Client: My target is a DUF6197 family protein from Streptomyces, possibly just one domain of it. Which site does my minibinder cover?

The target sequence: MTNPQLAAVYEKAADVIRLNHHHKGAFYDGMATLTRERSQVAVCSLGALSLVLTGSPQPPADFDDCDPTYQDAVWFLSWRIQSAVVSEDPEERIADWNDQSERTEEEVAAAFESAARDIEFMFAAPALKAVA

The starting binder: MRRRREEEEEEEEEEEDEEDEEREEIKRELKERIFPIKLEQAKRNGDPESKLEAKKTLLSILFQHAENKGISIREMMKILAEVEAEVAAILNQ

Structure prediction before any mutation:
């Protein structure tokens, strides 16, 4: 699915990263859930996407059989980032990029915002005319 | 854990042969467009400006195919990953 909906998902994911803060090493800060709701704890990049789309920072267990919008978001982001892992699994590529020691919260949020702008640029005008 | 090359259940995947042919045609078209881009990147040793330009070019190619063929971004990214691996193998032979 290539549409404005995906751009909104990325914009919301950037907001999540800034509001909940960025986490490395796991999809979300499990220790923080002892005192906060799972929707409010720090998240990694995949956790942010999952939170926006499903309300939970725990990604779908079966990537190949889940919400097509989540699949699209993961694939498109995985193509845009520079991962050190050469893998056919886009979630693995994103997880590697997310966990790099130099990765900052602002870089993650900016990556989501940049992806949103590219989606809007690529599909906005023709998609609006075609879908109407 | 060794090599898992099963798969063979071609019972009714026959009906999807037309879909496979379409996908292979798209792969051929992408290879023709992507090969010179990757060759240029290899010649420039992948400097940051070359990488950014290549990504922008690939984005425009994806947009053209996704819009014109009605293919999801997910599917285009899968096809692109396959093509990039095949082109890389050729360039590294």

Consultant: The binder's second and third helices lie against a helical surface that includes the target's aromatic Trp75, Phe76, Trp79 and Phe123, along with Met122 and the polar Gln71 and Asp72. Nothing here has been made or assayed, so every structure and binding effect is a prediction.

Client: Each mutant edits the binder that is the running best. The first carries p.Leu58Asn, p.Leu59Val and p.Leu80Ala.

Consultant: Leu59 rests on target Phe76, Trp79, Asp118 and Met122; Leu80 meets that same tryptophan, and Leu58 grazes it. The predicted effect is negative, with no reliable binding pose. Shrinking these leucines or making them polar probably uncovers the ring.

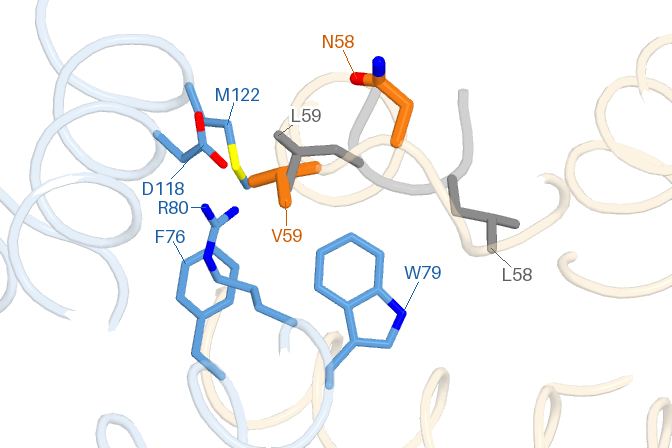
Edits p.Leu59Val and p.Leu58Asn, overlaid on the starting pose near target Phe76, Trp79 and Met122, with old side chains gray, new ones orange and target residues blue. In every panel, a dashed line is a polar contact in that particular model; a bond that most other predictions lack is treated as absent in the text.

Client: What about p.Arg74Tyr with p.Leu80Ala?

Consultant: Besides Leu80's contact, this involves Arg74, which hydrogen-bonds to target Gln71, leans on Trp75 and makes a backbone hydrogen bond with Asp72. The pair is predicted to be deleterious, leaving the pose uncertain. Tyrosine lacks arginine's charge and flexibility, though either edit could be responsible.

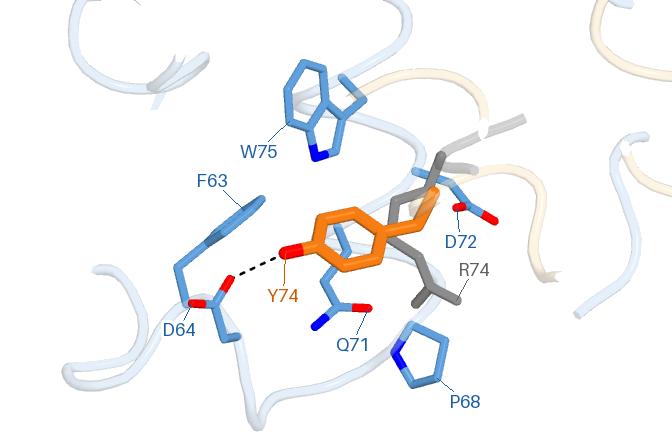
Edit p.Arg74Tyr beside target Gln71, Asp72 and Trp75.

Client: And p.Lys55Arg, p.Leu62Gln and p.Glu67Arg?

Consultant: Lys55 brushes target Trp79 and Arg80, while the other two have no stable contact. The predicted effect is negative, and no convincing complex forms. The old contacts don't explain why.

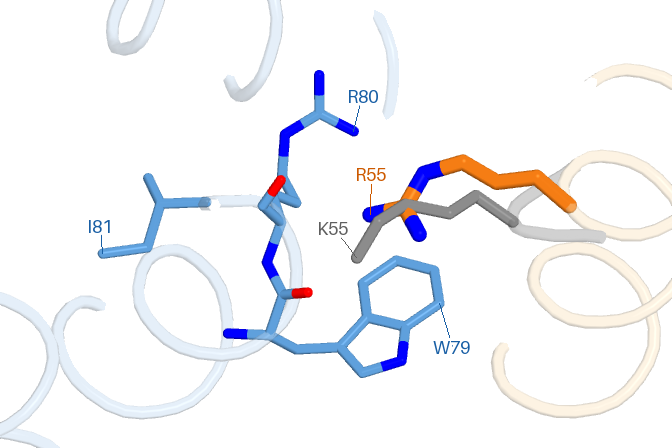
Edit p.Lys55Arg, overlaid on the starting pose near target Trp79 and Arg80.

Client: Next come p.Leu58Ile, p.Leu62Phe and p.Ile73Glu.

Consultant: Of these, only Ile73 makes a firm contact, with target Phe76. This mutant is predicted to be deleterious and has no dependable pose. A carboxylate may be unwelcome beside that nonpolar ring.

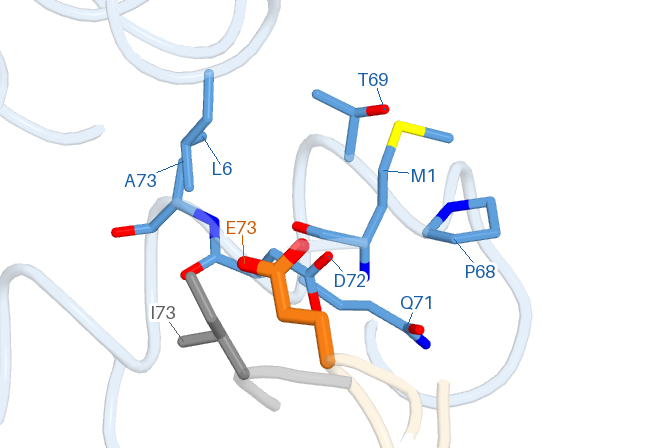
Edit p.Ile73Glu, overlaid on the starting pose near target Pro68, Gln71 and Asp72.

Client: Suppose I combine p.Lys55Trp, p.Phe63Met and p.Ile73Phe?

Consultant: Phe63 lies against target Met122 and Phe123, Ile73 against Phe76, and Lys55 at the rim. The predicted effect is negative, with the binder's placement unresolved. The new aromatic rings may be too bulky.

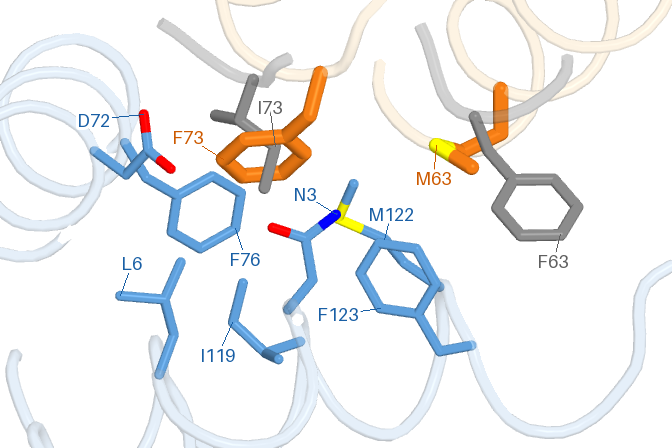
Edits p.Ile73Phe and p.Phe63Met among target Phe76, Met122 and Phe123.

Client: How do p.Leu59Asn, p.Phe63Met and p.Arg74Leu fare?

Consultant: Leu59 and Phe63 share target Met122, and Arg74 bonds to Gln71. The combination is predicted to be deleterious, with no trustworthy pose. Plausibly the chemistry is reversed: an amide enters a greasy patch while leucine replaces a hydrogen-bond donor.

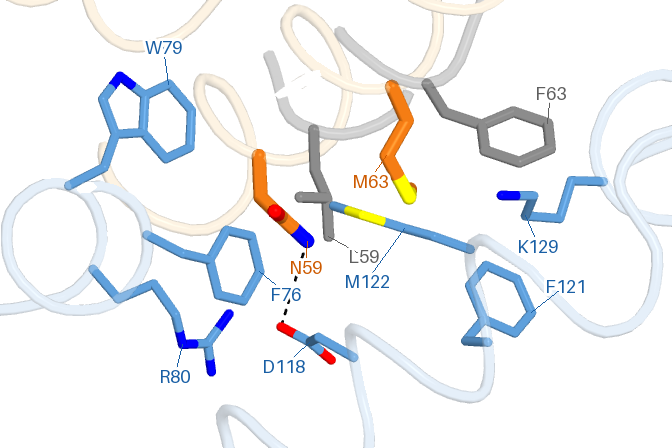
Edits p.Leu59Asn and p.Phe63Met near target Phe76, Trp79 and Met122.

Client: What of p.Ile71Ala plus p.Ile73Arg?

Consultant: Ile71 sits in a binder loop without lasting target contact, and Ile73 touches target Phe76. The predicted effect is negative, and the docking is unsettled. Position 73 may dislike charge of either sign, although neither charged edit appears alone.

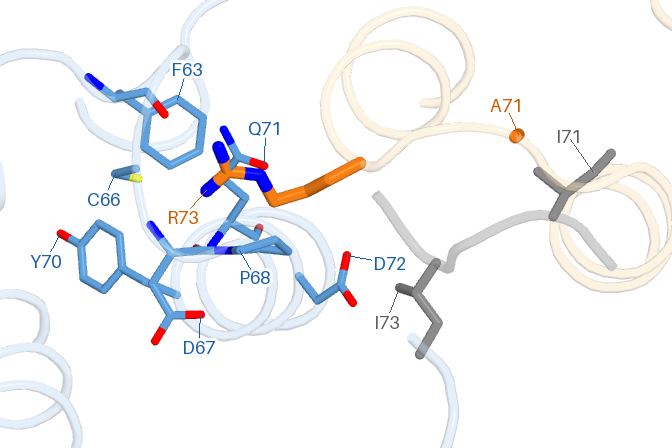
Edits p.Ile73Arg and p.Ile71Ala, overlaid on the starting pose near target Pro68, Gln71 and Asp72.

Client: Now take p.Leu58Ala, p.Ile71Val and p.Met77His.

Consultant: Leu58 and Ile71 offer little or no contact, but Met77 nestles among target Trp75, Phe76 and Trp79. The set is predicted to be deleterious and yields no credible pose. Rigid, polar histidine probably fits those rings less well than pliable methionine.

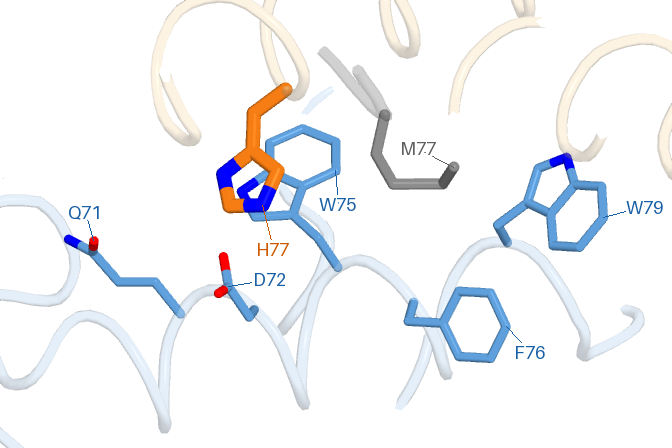
Edit p.Met77His, overlaid on the starting pose beside target Trp75, Phe76 and Trp79.

Client: What happens with p.Lys55Asp, p.Phe63Gly and p.Ala66His?

Consultant: Lys55 skims target Trp79 and Arg80, Phe63 covers Met122 and Phe123, and Ala66 just reaches Thr2. The predicted effect is strongly positive, making this the running best. Asp55 now presses on target Trp79, His66 takes up Phe123, and Gly63 hardly touches Met122. Binder Lys56 also gains target Phe121. Removing the phenyl ring may let the helix settle closer while histidine covers for it, but no edit can be credited alone.

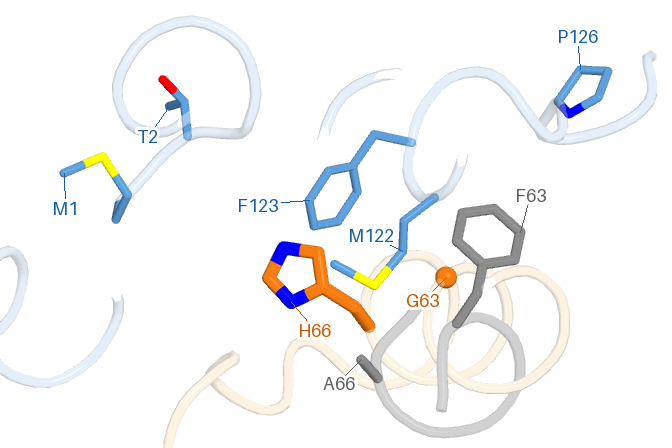
Edits p.Phe63Gly and p.Ala66His near target Met122, Phe123 and Pro126.

Client: Keeping those three, I add p.Arg74Trp and p.Leu80Lys.

Consultant: Arg74 by now also has a salt bridge to target Asp72, and Leu80 still meets Trp79. This mutant is predicted to be strongly deleterious, with no reliable pose. Tryptophan cannot form that bridge, and lysine puts charge at a nonpolar contact; both may matter.

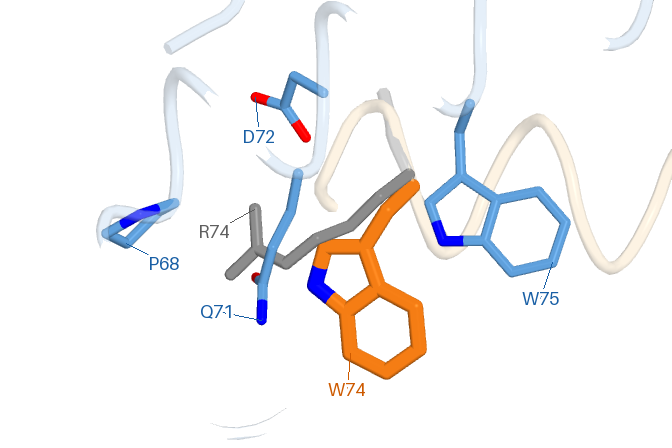
Edit p.Arg74Trp beside target Gln71, Asp72 and Trp75.

Client: And p.Leu59Val with p.Arg74Gly?

Consultant: Leu59 spans target Phe76, Trp79, Asp118, Phe121 and Met122, while Arg74 engages Gln71, Asp72 and Trp75. A large negative effect is predicted. Val59 loses target Phe76, and Gly74 keeps only the backbone bond to Asp72, although binder Glu67 gains target Phe123. Both replacements are probably too short to cover the surface.

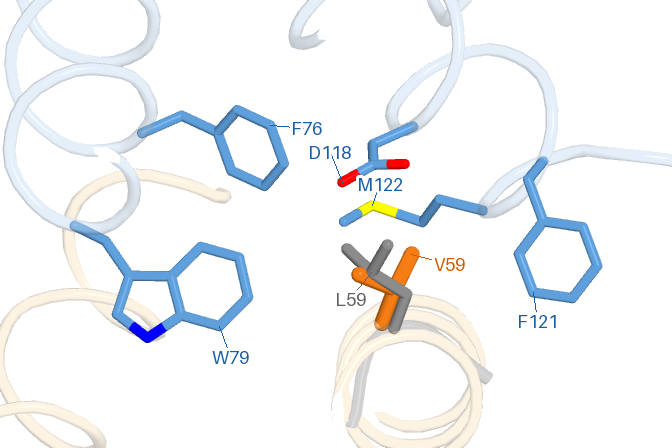
Edit p.Leu59Val facing target Phe76, Trp79, Phe121 and Met122.

Client: How about p.His65Phe and p.Ile73Val?

Consultant: His65 has no persistent contact, and Ile73 now touches target Asp72, Phe76, Met122 and Phe123. The pair is predicted to be beneficial and becomes the running best. Val73 gives up target Met122, which binder Met76 picks up, while Phe65 stays off the target. Valine may fit more snugly, though an indirect effect of Phe65 is possible.

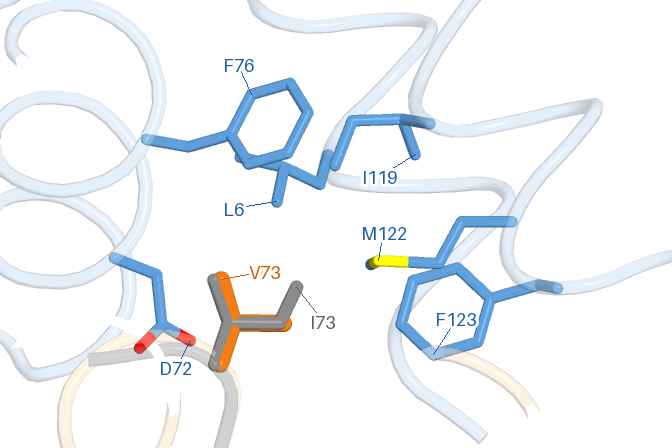
Edit p.Ile73Val among target Asp72, Phe76, Met122 and Phe123.

Client: On that background, I try p.Glu6Arg, p.Arg74Ser and p.Met77Ile.

Consultant: Glu6, in the first helix, makes no regular contact. Arg74 engages target Pro68, Gln71, Asp72 and Trp75, and Met77 touches Trp75, Phe76 and Trp79. The mutant is predicted to be neutral, so the running best stands. Ser74 loses Pro68, the Gln71 bond and the salt bridge, but gains a hydrogen bond to Asp72. Ile77 keeps the same rings, Arg6 stays clear, and binder Val73 loses target Phe123. Serine's hydroxyl may compensate, suggesting the salt bridge is dispensable.

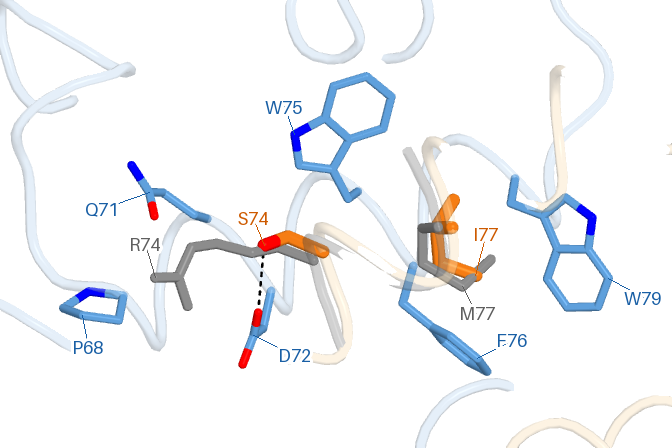
Edits p.Arg74Ser and p.Met77Ile near target Asp72, Trp75, Phe76 and Trp79.

Client: What do p.Lys56Gln, p.Leu59Met and p.Met77Phe do?

Consultant: Lys56 lies on target Phe121, Leu59 bridges from Phe76 to Met122, and Met77 sits among the aromatic rings. The predicted effect is strongly negative. Gln56 scarcely reaches Phe121, and Met59 loses Asp118. Phe77 adds Met122, but binder Val73 comes off target Phe76, so the larger ring may be displacing its neighbour.

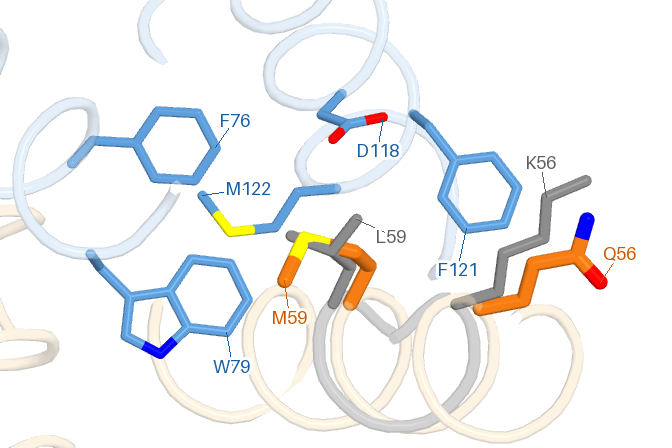
Edits p.Leu59Met and p.Lys56Gln near target Trp79, Asp118 and Phe121.

Client: Consider p.Ser60Asn and p.Leu62Ile.

Consultant: Ser60 lightly touches target Phe121 and Ala125, and Leu62 now rests on Met122. These edits are predicted to be deleterious. Asn60 packs against Phe121 and Ile62 keeps Met122, yet binder Glu67 loses target Pro126 and binder Met76 loses target Met122. Added bulk or altered branching may nudge the helices out of place.

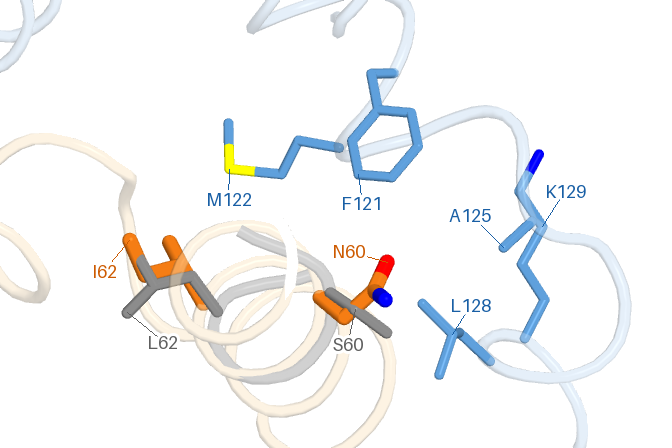
Edits p.Ser60Asn and p.Leu62Ile near target Phe121, Met122 and Ala125.

Client: And p.Gly63Leu, p.His66Leu and p.Met77Phe?

Consultant: Gly63 grazes target Met122 and Pro126, His66 lies on Phe123, and Met77 contacts Trp75, Phe76 and Trp79. The mutant is predicted to be strongly deleterious, with no well-defined pose. Refilling the space at 63 may obstruct close approach, but the other edits could equally be responsible.

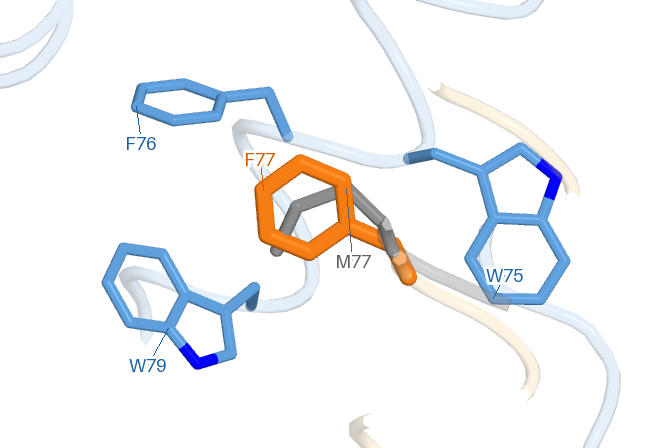
Edit p.Met77Phe against target Trp75, Phe76 and Trp79.

Client: Which design is best overall?

Consultant: The one carrying p.Lys55Asp, p.Phe63Gly, p.His65Phe, p.Ala66His and p.Ile73Val. It is predicted to be far better than the start, with a confidently modelled interface.

Its sequence: MRRRREEEEEEEEEEEDEEDEEREEIKRELKERIFPIKLEQAKRNGDPESKLEADKTLLSILGQFHENKGISVREMMKILAEVEAEVAAILNQ

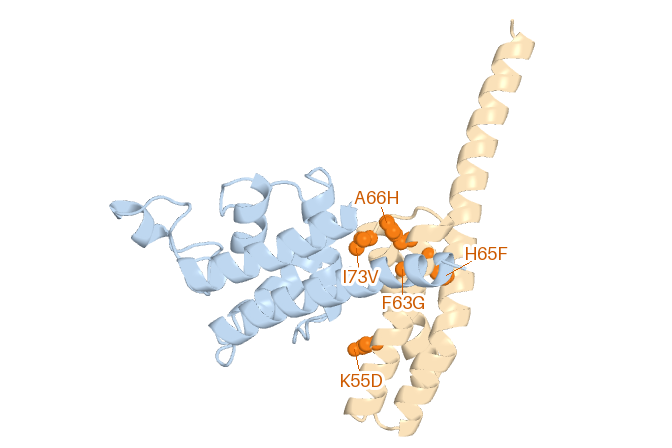
The final complex, with the target pale blue, the binder pale orange and the changed side chains as orange spheres.

Client: So what does this target want from a binder?

Consultant: The predictions favor close-fitting, mostly aliphatic cover for its aromatic surface. That means leucine at binder position 59, methionine or isoleucine at 77 and a compact valine at 73, all touching target Phe76. Binder Leu58 and Leu80 flank target Trp79, to which binder Glu84 hydrogen-bonds. Further along, binder Lys56 covers target Phe121, and binder Leu62 and Met76 cover target Met122. Glycine at 63 is favored in company with Asp55 and His66, the histidine resting on target Phe123. Position 74 appears to want a side chain that can bond with target Gln71 or Asp72, such as arginine or serine.

The predictions disfavor mutants with charge or a ring at 73, a ring at 77, replacements for Leu59 or Leu80, or an aromatic, leucine or glycine at 74. Since the edits all come in groups, these preferences remain inferences.